Substitutions in a minibinder against a methyltransferase DNA binding domain

The target is the methylated-DNA-[protein]-cysteine S-methyltransferase DNA binding domain-containing protein from Arenivirga flava.

Target sequence: MPARASARPAPSPDAGPFEEPQPDDAEDFAGRVHELVVEIPPGRTMTYGEIAAALGSRASRMVGQVMSHSGGTLPWWRVVRSGGHPPLGHEEAALPHYEAEGTPVVPAGTIAGYRVDVARARWTPEG

Starting binder sequence: PRPSPEALGIEKDGLAPDEYRELARRVRAGDYGARDIMRHARENMPEGENLRDFERDFRAALAAQ

Predicted complex (target, then binder):
């Protein structure tokens, strides 16, 4: 009986630009996203792509999957789309959080009427 | 009058799964045309993986209705 699974074939570090991670890789990635998102300070934000890059990945789609699955347990309003747009469908719920945290917002011609000023709100983990 | 797809703020990164479902709901409600959204995405998102993912995921969300 195998006491441990044989090592998977060594994928390339990025598993190729178009491959999805394996299921247990996805759970590990989700944990890393959770850890990073909870560290974003009040009043600051990261985009999906910035989170992916901080974790050594180009897979911003996977960050979106994590936020969609379990974002309600996180300060999800601190994770925004490119351009500073709050998650689609959650714009009204996000605004009180930005107001409470002093997150810089500017008017926008979107349905929300506003977007986060990413240049002022951007946060990057340092070390 | 029907709002334009620009009002959705779709730019570089595409959407999360729950956002694709919300977008599909808005299309079903008649707020947007699916073809207009696809055209907008092709015009505004850089060519590459994010655009291909958007097209695949949006199409999948529409089909799931």

None of these binders was made or assayed; every structure and every effect on binding is a computed prediction.

1. The first variant changed E to R at position 6 and D to G at position 53, and was predicted to diminish binding. Binder E6, in a loop, had grazed the target's T110, while D53, in helix 3, had rested against the target's R61. The variant could not be placed reliably on the target. Losing an acid beside that arginine may have mattered, but neither substitution was tested alone.

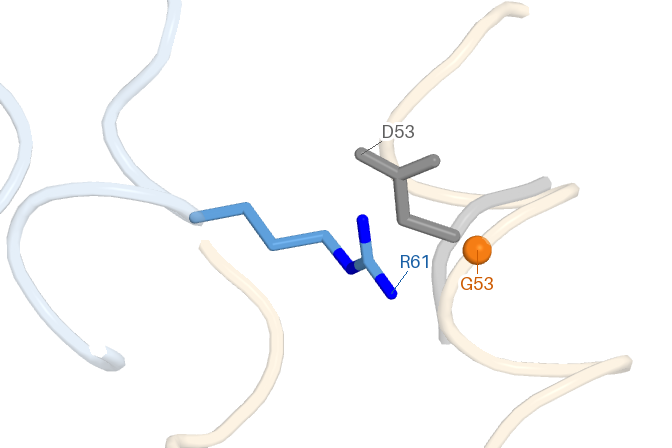
D to G at binder position 53 beside target R61, with the old side chain in gray, the new one in orange and target residues in blue. Only one of the repeated predictions is pictured each time, with dashes for its possible hydrogen bonds; the description keeps to bonds found in a majority of the models.

2. Substituting P to R at position 3 and A to D at position 7, both in the binder's opening loop, was predicted to boost binding. P3 had no lasting contact, whereas R3 reached the target's I111. D7 sat against target T110 and I111 as alanine had, keeping the backbone-to-backbone hydrogen bond with I111. The longer arginine may have added useful contact, though the credit could not be divided. Both substitutions entered the running best.

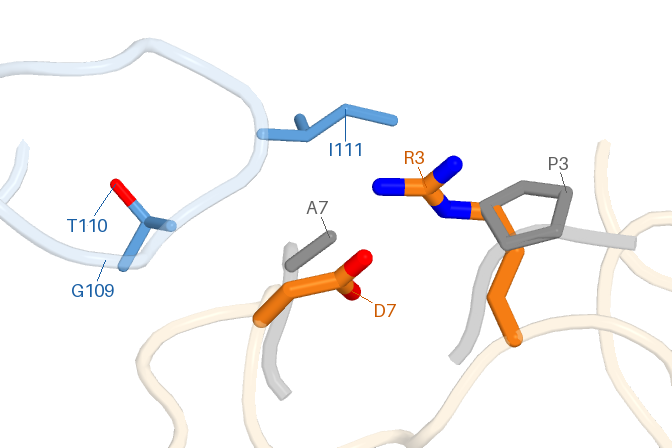
P to R at binder position 3 and A to D at position 7, with target G109, T110 and I111.

3. With G to Y at position 9 and I to Q at position 10, predicted binding diminished sharply. In this loop, the backbone of binder G9 had hydrogen-bonded to target R81, which I10 only brushed. No dependable bound structure emerged. Glycine permits backbone shapes that other residues resist, so tyrosine may have distorted the loop, although Q10 could also have contributed.

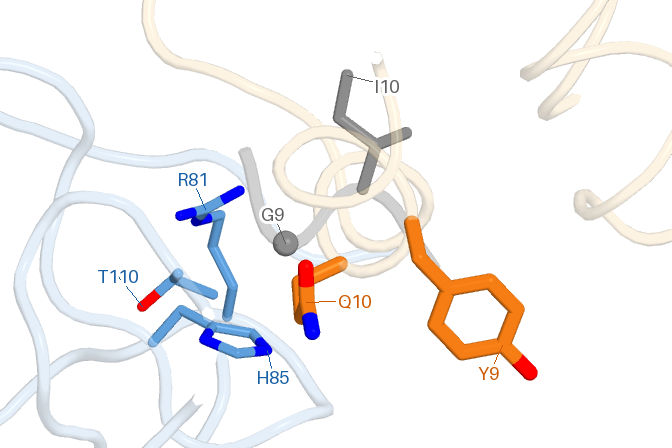
G to Y at binder position 9 and I to Q at position 10, overlaid on the earlier design's pose, with target R81, H85 and T110.

4. The next variant combined L to E at position 8 with M to S at position 45, and was predicted to diminish binding greatly. Binder L8 had made a backbone hydrogen bond to target R81; M45, in another loop, had no steady contact. The variant's placement was uncertain. Both substitutions replaced hydrophobic side chains with polar ones, which might have unsettled the binder's own structure.

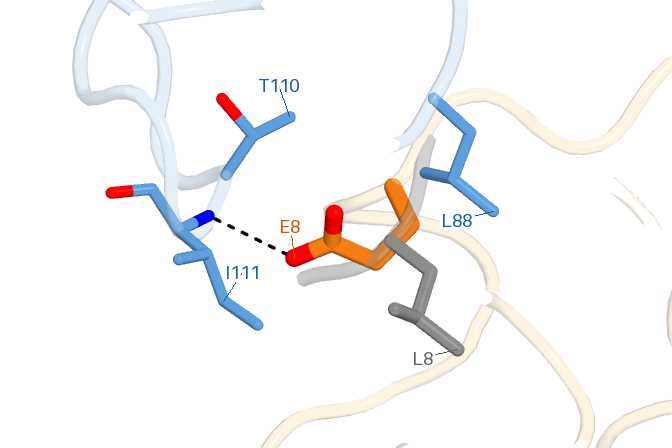
L to E at binder position 8, with target L88, T110 and I111.

5. A boost in binding was predicted for E to N at position 11 together with G to P at position 14. Binder E11 had hydrogen-bonded to target H85; the shorter N11 instead lay against target S82 and hydrogen-bonded to its side chain and backbone. P14 met target R61, where glycine had made no steady contact, and binder E19 gained a hydrogen bond to target Y48. The amide may have suited S82 while proline stiffened the loop. The pair was carried forward in the running best.

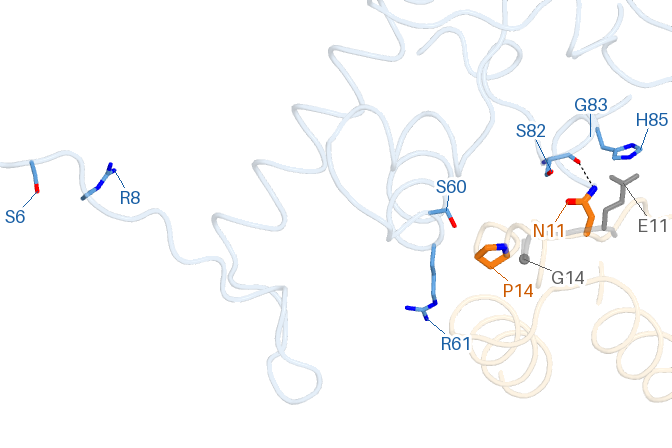
E to N at binder position 11 and G to P at position 14, with target residues including R61, S82 and H85.

6. Changing D to Q at position 13 was predicted to diminish binding. Like aspartate, the glutamine lay against target S82, and it added a hydrogen bond to the backbone of target G49. Binder E19 drew against target R81, but binder K12 lost its contact with S82. This loop position may prefer a shorter or negatively charged side chain.

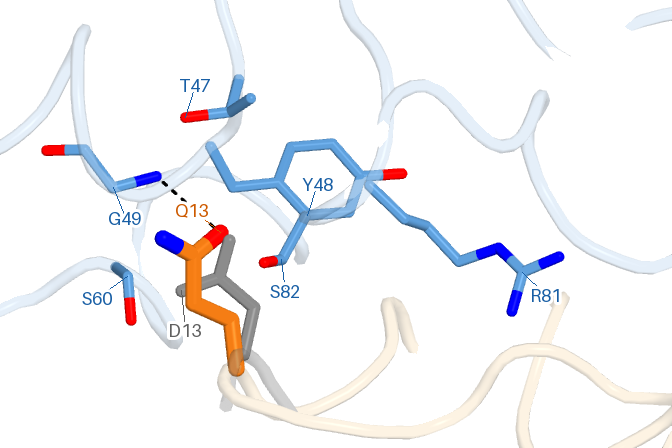
D to Q at binder position 13, with target residues including G49, R81 and S82.

7. Glutamine went in twice, as G to Q at position 9 and D to Q at position 53, and the prediction was for greatly diminished binding. Binder Q9 kept the backbone bond to target R81 and added contact with target H85 and T110; Q53 stayed against target R61, now without a charge. Binder R26 gained a salt bridge to target E91, but the contacts from binder K12 to target S82 and binder E19 to target Y48 disappeared. Replacing either G9 or D53 could have been responsible.

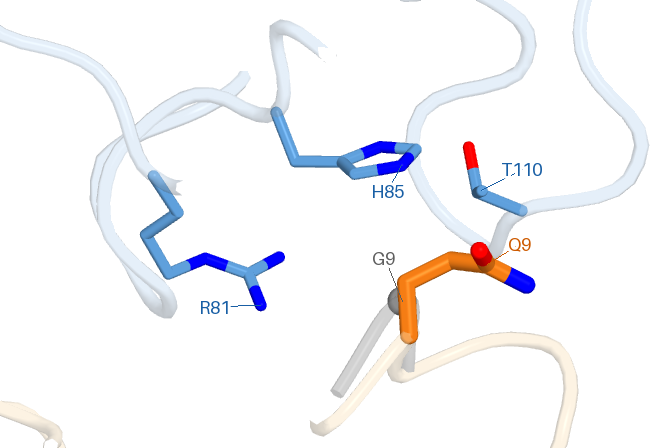
G to Q at binder position 9, with target R81, H85 and T110.

8. On its own, A to T at position 16 was predicted to diminish binding severely. Binder A16, just before helix 1, had nestled against target G64. Threonine also reached target Y48 and hydrogen-bonded to target S68, but binder D18 lost hydrogen bonds to target S68 and H90, and binder E19 lost its bond to Y48. The branched side chain probably crowded a tight spot and displaced its neighbours.

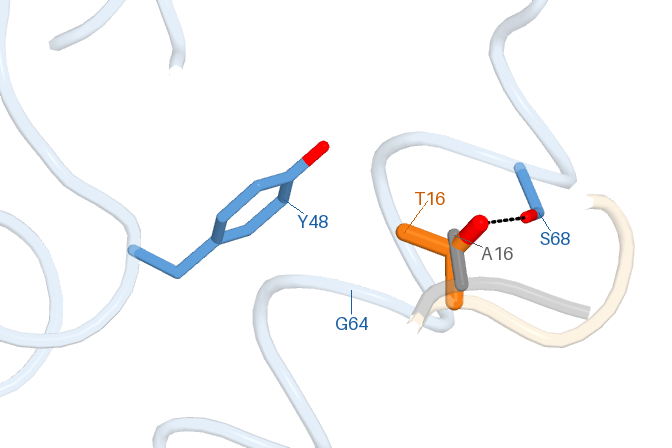
A to T at binder position 16, with target Y48, G64 and S68.

9. Reversing a charge with R to E at position 3 diminished predicted binding. Binder R3 had touched target I111 only lightly, and E3 held no steady contact. Binder D13 gained a hydrogen bond to the backbone of target S82, which evidently did not compensate. Arginine's reach or charge may have helped here.

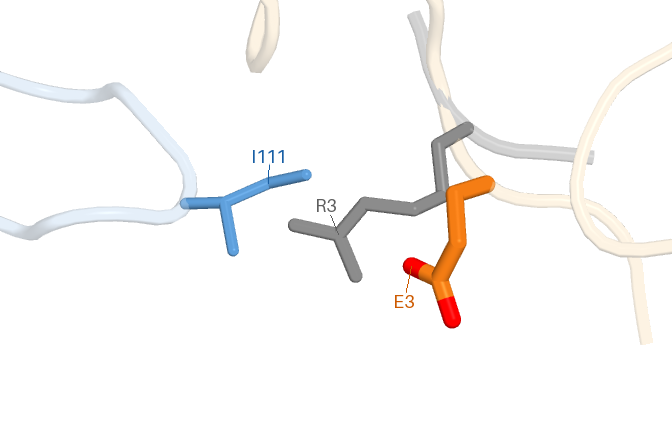
R to E at binder position 3, with target I111.

10. The variant with D to A at position 7 and A to G at position 24 was predicted to diminish binding substantially. Binder A7 retained the backbone bond with target I111 but lost aspartate's contact with target T110. Position 24 made no steady target contact either way, yet glycine could have destabilized helix 1, so the loss could not be assigned to position 7.

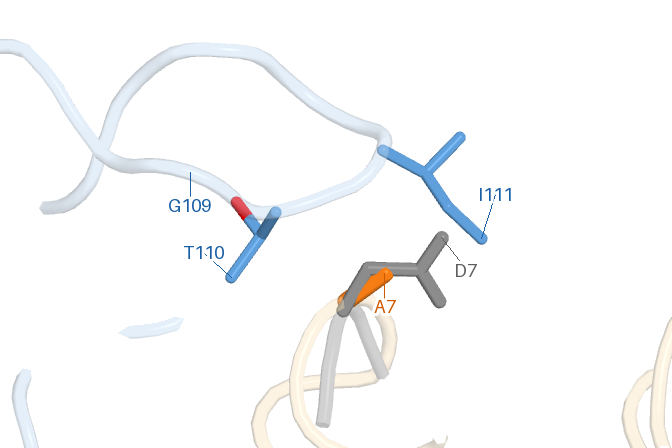
D to A at binder position 7, with target G109, T110 and I111.

11. For R to Y at position 3, the predicted result was sharply diminished binding. Like glutamate, tyrosine gave up the light touch on target I111, while a salt bridge formed between binder R26 and target E91. Both replacements pointed to a preference for arginine, though the contacts did not explain so large a drop.

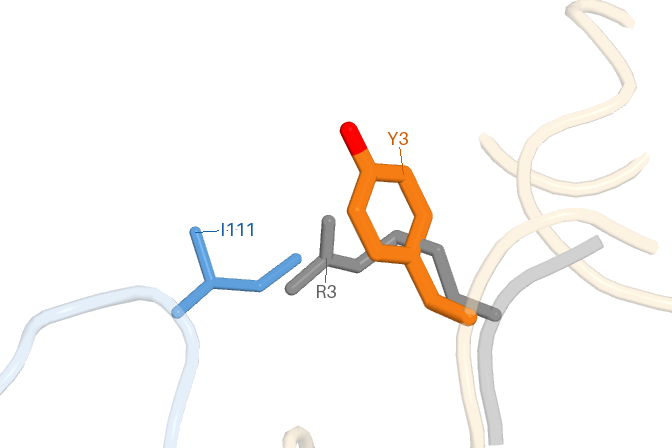
R to Y at binder position 3, with target I111.

12. The substitution E to F at position 19, in helix 1, was predicted to diminish binding heavily. Binder E19 had formed a salt bridge with target R81, hydrogen-bonded to target Y48 and the L88 backbone, and lain along target P87 and L88. With phenylalanine, no trustworthy binding arrangement was found. The ring could supply none of those polar interactions, suggesting that the carboxylate was an anchor.

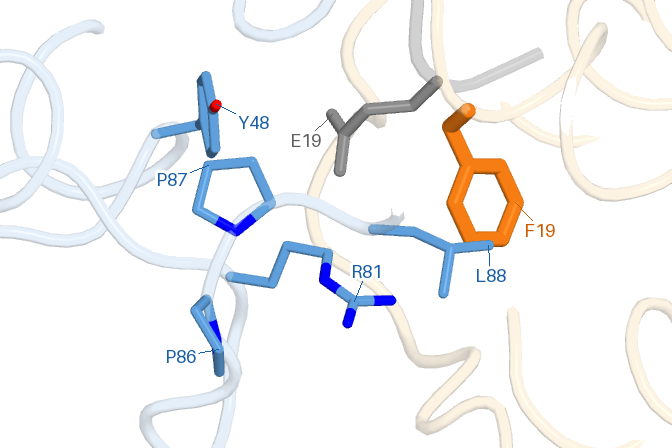
E to F at binder position 19, with target Y48, R81, P86, P87 and L88.

13. Trimming I to A at position 10 was predicted to boost binding. Binder I10 had skimmed target R81, whereas A10 skimmed target S82 and H85. Binder K12 gained a backbone hydrogen bond to S82, and binder D13 moved against target S60 and hydrogen-bonded to it, as binder N11 and D13 eased away from S82. Removing bulk seemed to let the loop settle differently. This variant became the running best.

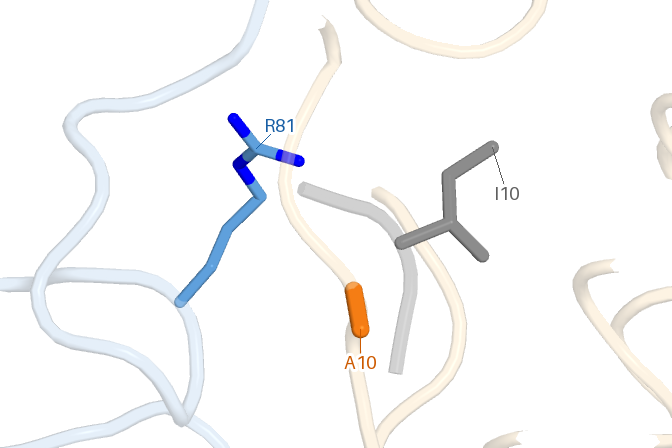
I to A at binder position 10, with target R81.

14. Pairing G to A at position 33 with E to P at position 47 left predicted binding essentially unchanged. Neither loop position engaged the target steadily before or after, which probably explained the tolerance. The substitutions were not kept.

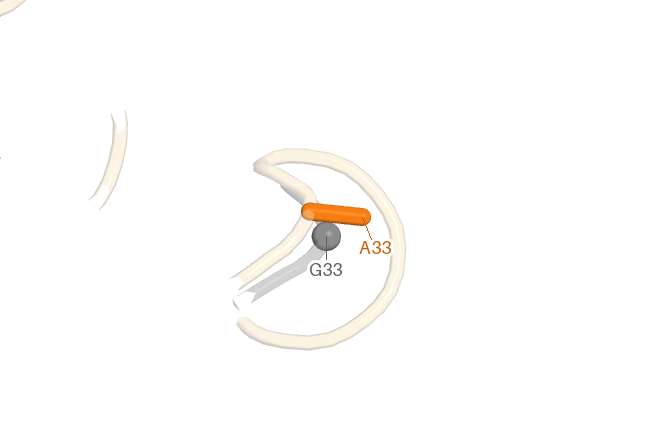
G to A at binder position 33, with no target residue near enough to be drawn.

15. Predicted binding diminished steeply after L to E at position 15. Binder L15 had made only glancing contact with target R81, yet the variant had no reliable bound position. Leucine may have supported the loop through hydrophobic packing that a charged side chain could not supply.

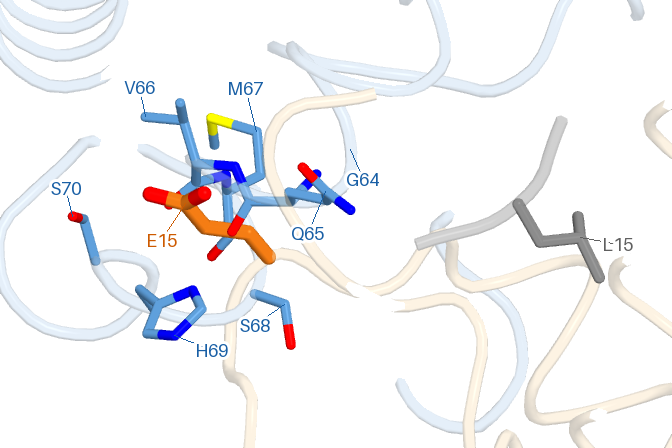
L to E at binder position 15, overlaid on the earlier design's pose, with target residues G64 through S70.

16. Together, R to H at position 26 and D to E at position 57 were predicted to diminish binding markedly. In helix 1, binder R26 had brushed target L88, G89, E91 and I111; histidine brushed only I111. In helix 3, D57 had formed a salt bridge with target R61, which E57 failed to keep despite its matching charge. Binder D13 also lost its bond to target S60. Side-chain length may have mattered at either position.

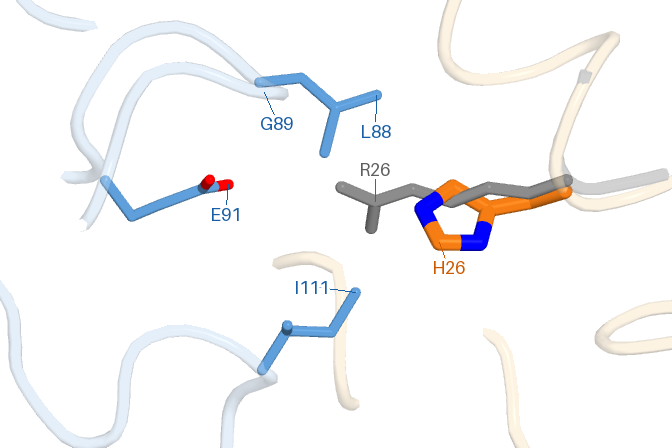
R to H at binder position 26, with target L88, G89, E91 and I111.

17. Changing D to N at position 57 alone was predicted to diminish binding strongly. The similarly sized but neutral asparagine lost the salt bridge to target R61. Farther away, binder D7 left target I111 and approached the like charge of target E91, and binder K12 lost its backbone bond to target S82. Taken with variant 16, this suggested that the position needed both aspartate's charge and its length.

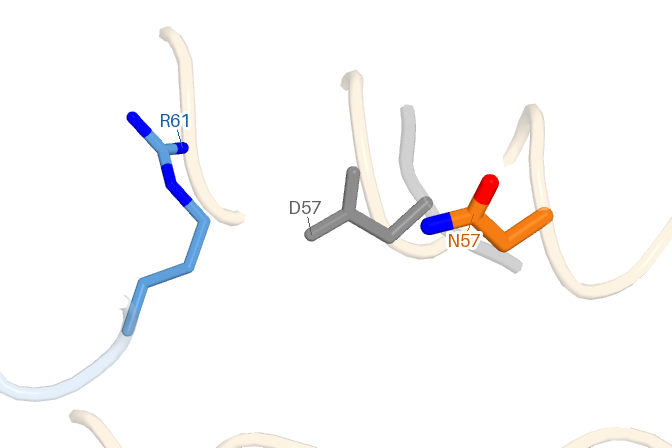
D to N at binder position 57, with target R61.

Variant 13 was the best overall, with a confidently modelled interface and much stronger predicted binding than the start. It carried P to R at position 3, A to D at 7, I to A at 10, E to N at 11 and G to P at 14.

Final binder sequence: PRRSPEDLGANKDPLAPDEYRELARRVRAGDYGARDIMRHARENMPEGENLRDFERDFRAALAAQ

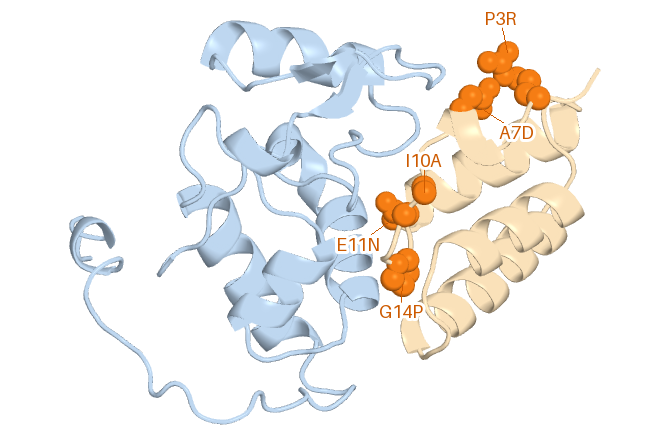
The final complex, with the target in pale blue, the binder in pale orange and side chains that differ from the start as orange spheres.

For this target, the predictions favor well-placed acids: binder E19 against target R81, Y48 and the L88 backbone, D57 against target R61, D13 near target S60 and G49, and D18 at target S68 and H90. Binder P17 sits against target Q65 and S68, and E22 and L23 cover target L88. The opening loop attaches through backbone hydrogen bonds, from binder D7 to target I111, L8 to target R81 and K12 to target S82.

The predictions also favor alanine at binder positions 10 and 16, arginine at 3 and leucine at 15, with N11 and P14 supported as a pair. Keeping binder L8, G9 and D53 looks prudent, although each was changed only alongside another substitution. They disfavor neutralizing the acids at 13, 19 or 57, adding bulk at 16, and gaining a new contact at the expense of established hydrogen bonds.